Interviewer: How does an antibody grip a site where greasy helical side chains sit among charges and exposed loop backbone? The target is an HTH merR-type domain-containing protein from a Candidatus Raymondbacteria bacterium.

The target sequence is MTFAEKINPTTQSYSTQEIAEGLKMPAEMINKLKRIGLITPELLSDDHYSFKTVKFIEQYWSANAAKMLNVKP

The starting antibody Fv is VH: EVQLVESGGGVVQPGGSLRLSCAVSGFTYGNYSMHWVRQAPGKGLDWVSLITDDGGDTYYADSVKGRFTISRDSSKNSLYLQMNSLRTEDTALYYCAKFRMYLTGDGNSIIVIWGQGTMVTVSS VL: DIQMTQSPSSLSASVGDRVTITCRASQSISSIVNWYQQKPGKAPKLLIYVNDNLASGVPSRFSGSGSGTDFTLTISSLQPEDFATYYCQQLWFATWTFGPGTKVDIK

Designer: The structures are modelled, so every effect on binding is a prediction, not a measurement. Numbering is sequential along each chain. Antibody residues are marked heavy or light; the rest are the target's.

Interviewer: What comes of heavy Asn31 to Arg, heavy Tyr59 to Met, heavy Phe99 to Pro and light Trp92 to Val?

Designer: That variant is predicted to bind far worse, and the start remains the working design. Originally, heavy Phe99 rests against Gly37 and Leu38, and light Trp92 against Asn64, Lys67 and Val71. Removing such rings may strip away packing, but the variant has no reliable placement to inspect.

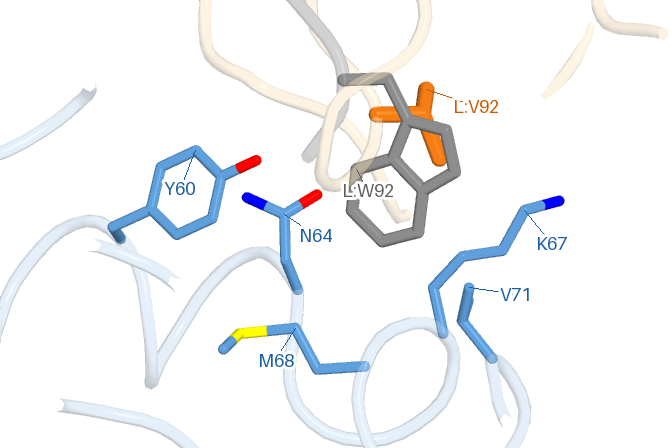
Light Trp92 to Val near target Asn64, Lys67 and Val71, with the old side chain gray, the new orange and the target blue. Dashes in these pictures mark polar contacts in a single prediction; the text goes by what most predictions agree on, which may be fewer bonds.

Interviewer: And heavy Met101 to Leu?

Designer: The modelled interaction gets stronger, and leucine is kept. It retains the Leu38 contact and backbone hydrogen bonds to Gly37 and Thr40, but loses Phe56 and a second bond to Thr40. The contacts don't explain the gain; perhaps a less flexible side chain is easier to settle.

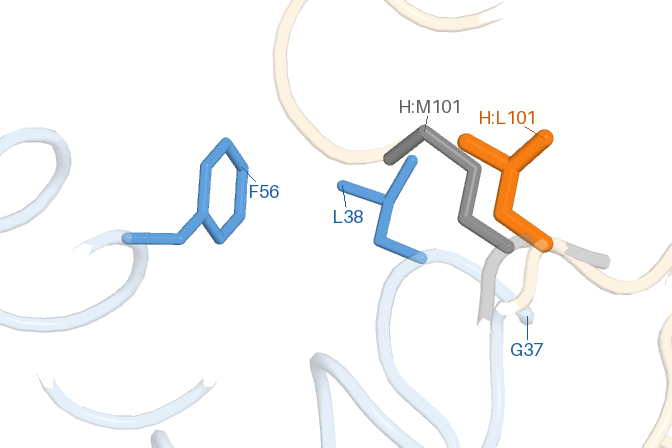
Heavy Met101 to Leu beside target Gly37, Leu38 and Phe56.

Interviewer: What about heavy Tyr102 to Arg with light Ala94 to Pro?

Designer: The pair comes out ahead in the prediction and joins the working design. Arginine still lies against Thr40 and adds a hydrogen bond to the Glu42 backbone, while proline gives up alanine's contact with Ile36. Heavy Thr104 and heavy Gly105 gain backbone bonds and heavy Leu101 reaches Phe56, although heavy Asn31 loses hydrogen bonds. Heavy CDR3 may sit better, but neither replacement is isolated.

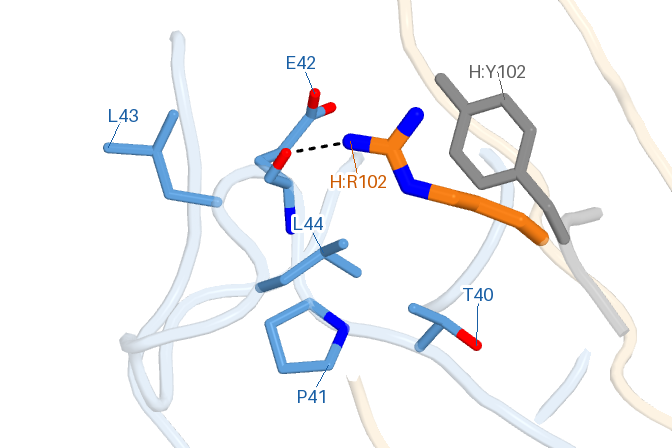
Heavy Tyr102 to Arg along target Thr40 through Leu44.

Interviewer: How does heavy Tyr32 to Phe fare?

Designer: It is predicted to be harmless, and the working design stands. Either ring only grazes Arg35, Ile36 and Gly37, so the hydroxyl seems dispensable.

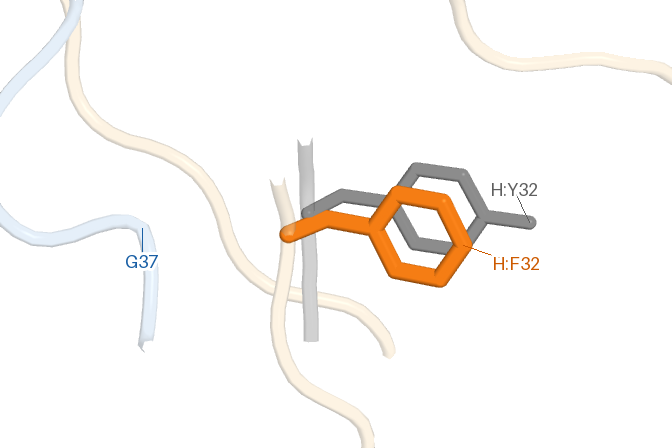
Heavy Tyr32 to Phe near target Gly37.

Interviewer: And heavy Gly56 to Ser?

Designer: Predicted binding is about the same, so glycine stays. Serine brushes Arg35 where glycine has no lasting contact, apparently too lightly to matter.

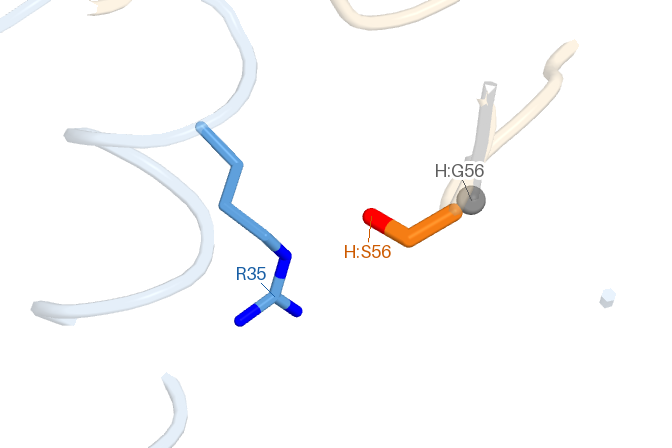
Heavy Gly56 to Ser near target Arg35.

Interviewer: What does heavy Asp54 to Gly do?

Designer: It comes out level in the prediction and isn't adopted. Aspartate only skims Arg35, and glycine loses even that. Opposite charges can be neighbours without contributing much.

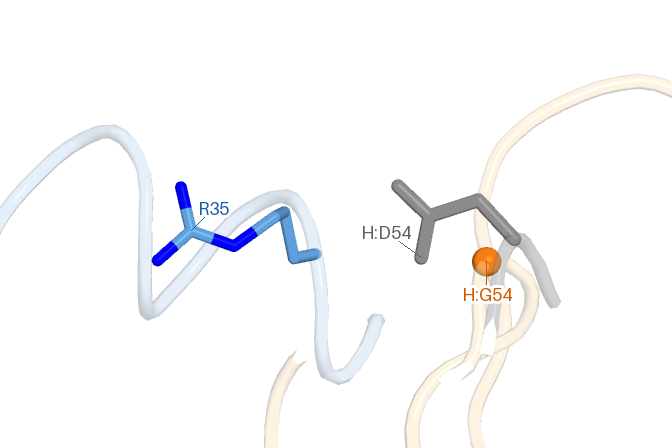
Heavy Asp54 to Gly near target Arg35.

Interviewer: How about heavy Leu50 to Tyr with heavy Thr104 to Ile?

Designer: Together they are predicted to be harmful, and both are dropped. Tyrosine presses more fully on Ile36, and heavy Asp54 gains a salt bridge to Arg35. Isoleucine keeps threonine's contact with Glu42 but loses its backbone bond to Lys52; heavy Gly105 also releases Glu42, and light Trp92 leaves Lys67. Tightening one patch may loosen others.

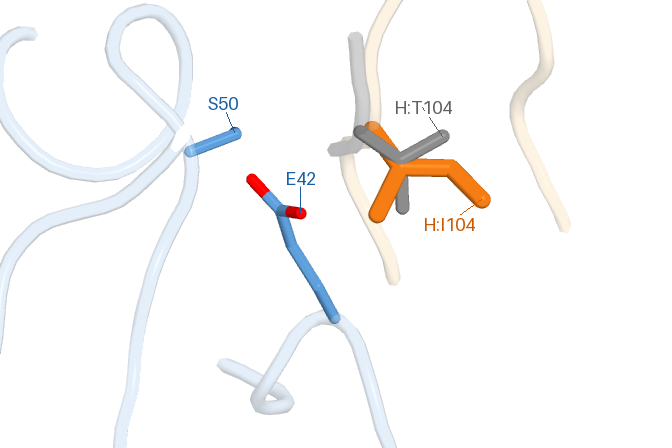
Heavy Thr104 to Ile beside target Glu42 and Ser50.

Interviewer: What of heavy Leu101 to Tyr, heavy Arg102 to Ile, heavy Thr104 to Ser and light Ile32 to Trp?

Designer: The modelled interaction gets much weaker, so none is kept. In the working design, heavy Leu101 and light Ile32 both meet Phe56, and larger rings might crowd it. With no dependable arrangement for this variant, that is conjecture.

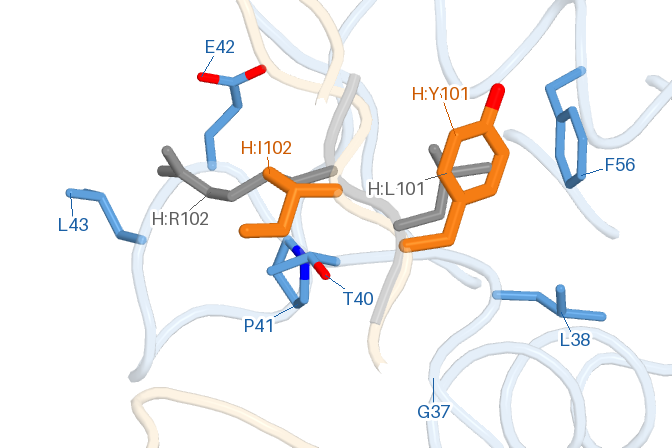
Heavy Leu101 to Tyr and heavy Arg102 to Ile near target Leu38, Thr40, Glu42 and Phe56.

Interviewer: And light Ile32 to Thr?

Designer: The prediction hardly moves, and isoleucine stays. The smaller, polar threonine keeps Phe56 but loses Tyr60. Elsewhere, light Asp1 gains a salt bridge to Lys67 and heavy Gly105 loses its Glu42 bond, so the changes may cancel.

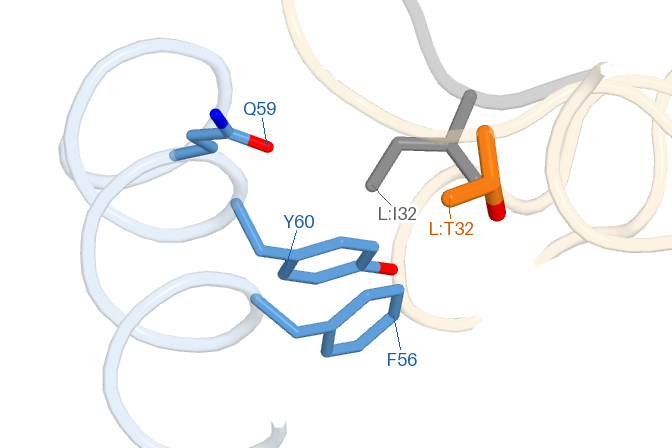
Light Ile32 to Thr facing target Phe56, Gln59 and Tyr60.

Interviewer: What happens with heavy Tyr32 to Phe, heavy Gly56 to Ser, heavy Gly105 to Tyr and heavy Ile110 to Leu?

Designer: This variant is predicted to bind better and becomes the working design. Heavy Gly105 offers only a backbone bond to Glu42. Tyrosine keeps that, nestles against Thr11, Gln12, Glu42 and Ser50, and hydrogen-bonds to the backbones of Gln12 and Phe51. A ring with a polar tip suits such a surface. It is the likeliest contributor, since the first two replacements are neutral alone and heavy Leu110 makes no stable contact, but it isn't tested separately.

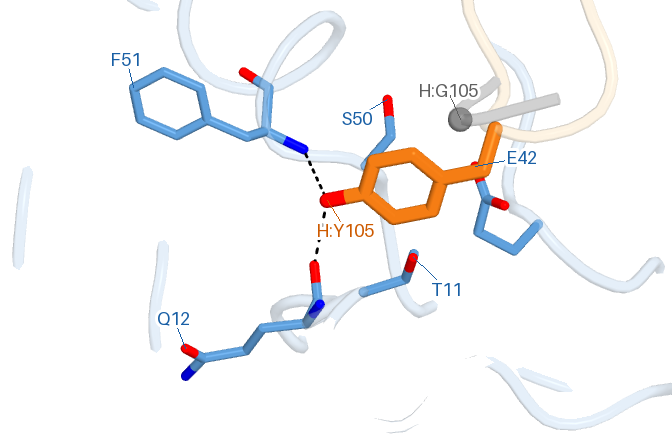
Heavy Gly105 to Tyr among target Thr11, Gln12, Glu42, Ser50 and Phe51.

Interviewer: And heavy Ile111 to Glu?

Designer: Modelled binding is essentially unchanged, and the replacement isn't kept. Neither side chain engages the target, and new hydrogen bonds from heavy Asn31 and heavy Ser56 bring no evident benefit.

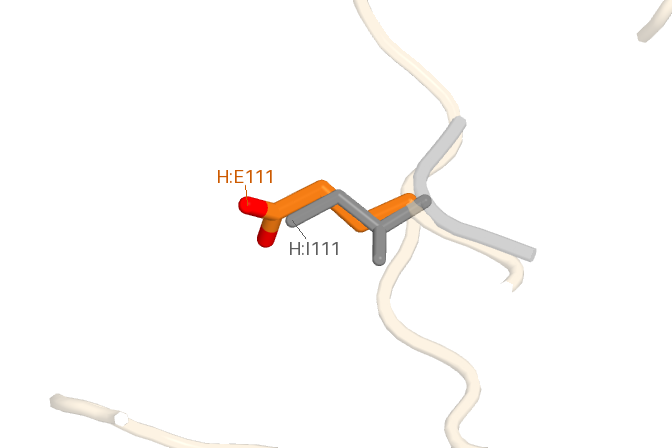
Heavy Ile111 to Glu, with no target residue close enough to draw.

Interviewer: What about light Asp52 to Ser with light Ala55 to Glu?

Designer: They come out behind in the prediction and are discarded. Neither position holds the target before or after. Light Phe93 loses its contacts with Asn64 while other contacts form, so the effect may be indirect; its cause is unclear.

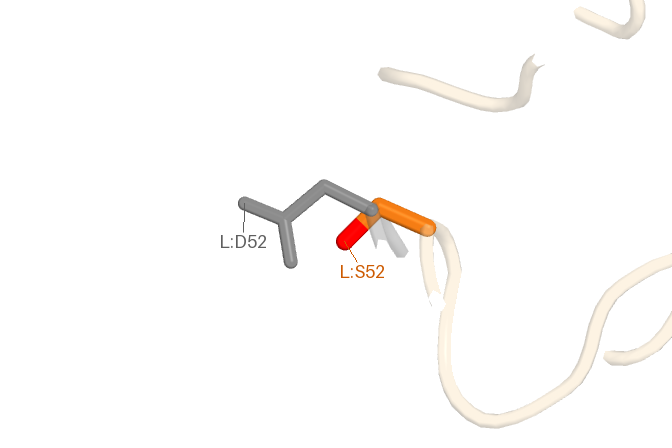
Light Asp52 to Ser, with no target residue close enough to draw.

Interviewer: How do heavy Arg100 to Leu and light Val50 to Leu fare?

Designer: They are predicted to be harmless, but aren't carried forward. Glancing contacts become firmer, with Gly37 for the heavy leucine and Phe56 for the light one. More packing needn't improve a prediction.

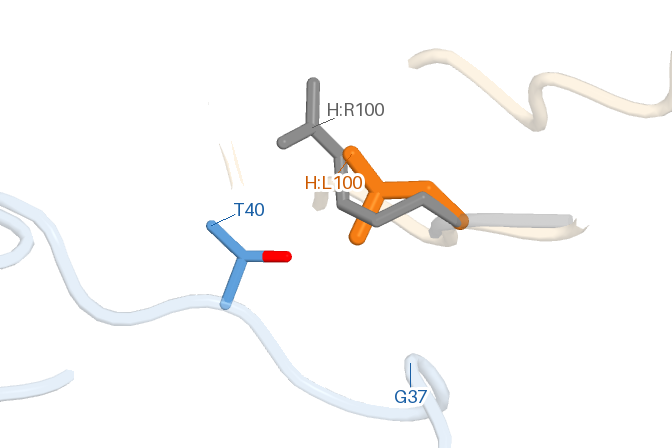
Heavy Arg100 to Leu beside target Gly37 and Thr40.

Interviewer: And heavy Tyr105 to Gly with light Ile32 to Val?

Designer: The modelled interaction gets weaker, so the working design stands. Glycine loses the tyrosine's network and merely skirts Ser50 and Lys52. Valine keeps Phe56 but loses Gln59 and Tyr60. Since threonine is tolerated at that light position in an earlier variant, the missing tyrosine probably matters more.

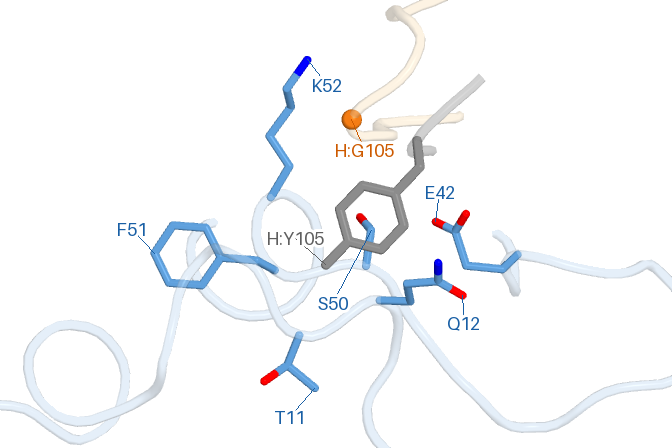
Heavy Tyr105 to Gly near target Thr11, Gln12, Glu42, Ser50 and Lys52.

Interviewer: What comes of heavy Leu50 to Ser, heavy Phe99 to Trp, heavy Leu103 to Tyr and heavy Thr104 to Phe?

Designer: The variant falls far behind in the prediction and is set aside. In the working design, heavy Leu103 touches Phe56 while its backbone bonds to Ser50 and Thr53. Three bulkier residues may keep that loop from fitting, though no trustworthy complex emerges to show it.

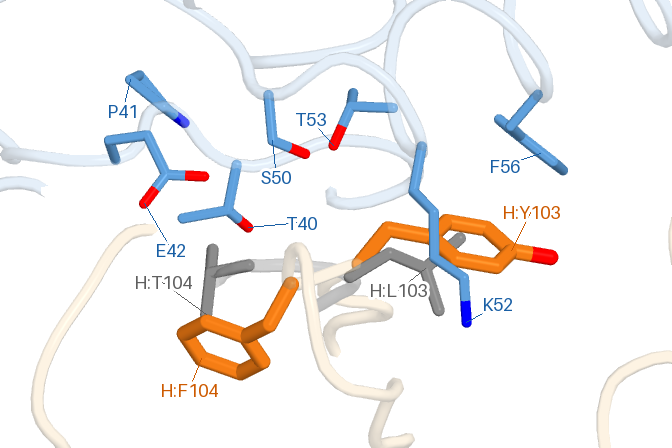
Heavy Leu103 to Tyr and heavy Thr104 to Phe near target Glu42, Ser50, Lys52, Thr53 and Phe56.

Interviewer: Which design is best overall?

Designer: The one carrying heavy Phe32, Ser56, Leu101, Arg102, Tyr105 and Leu110, plus light Pro94. It is predicted to bind far better than the start, with a confidently modelled interface.

Its sequence is VH: EVQLVESGGGVVQPGGSLRLSCAVSGFTYGNFSMHWVRQAPGKGLDWVSLITDDGSDTYYADSVKGRFTISRDSSKNSLYLQMNSLRTEDTALYYCAKFRLRLTYDGNSLIVIWGQGTMVTVSS VL: DIQMTQSPSSLSASVGDRVTITCRASQSISSIVNWYQQKPGKAPKLLIYVNDNLASGVPSRFSGSGSGTDFTLTISSLQPEDFATYYCQQLWFPTWTFGPGTKVDIK

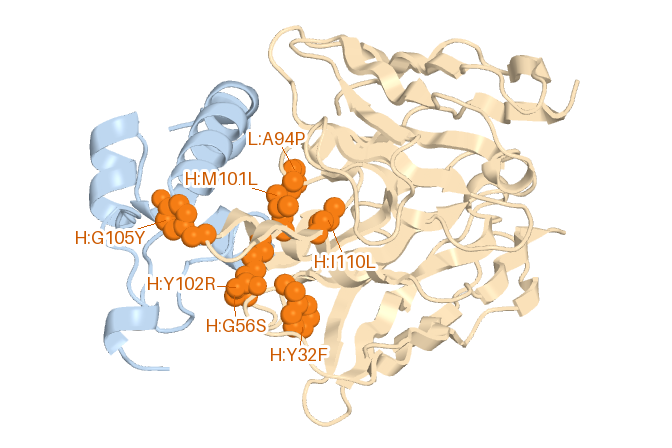
The final complex, target pale blue and binder pale orange, with side chains that differ from the start as orange spheres.

Interviewer: So what does this target want from a binder?

Designer: The predictions favor a heavy CDR3 that hydrogen-bonds through its backbone to Gly37, Thr40, Glu42, Ser50, Lys52 and Thr53. They prefer leucine to methionine at heavy 101, against Leu38 and Phe56. Combined replacements also support arginine at heavy 102 and tyrosine at heavy 105.

Around that loop, the favored models place aromatic heavy Phe99 against Leu38, and light Trp92 and light Phe93 along the helix bearing Asn64 and Lys67. A modest side chain at light 32 meets Phe56, while acidic heavy Asp57 and light Asp1 pair with Arg35 and Lys67.

The warnings all come from grouped replacements. The predictions disfavor stripping several interface aromatics, crowding the Phe56 region with larger rings, trading heavy CDR3 backbone bonds for packing elsewhere, and assuming that positions outside the interface are free to change.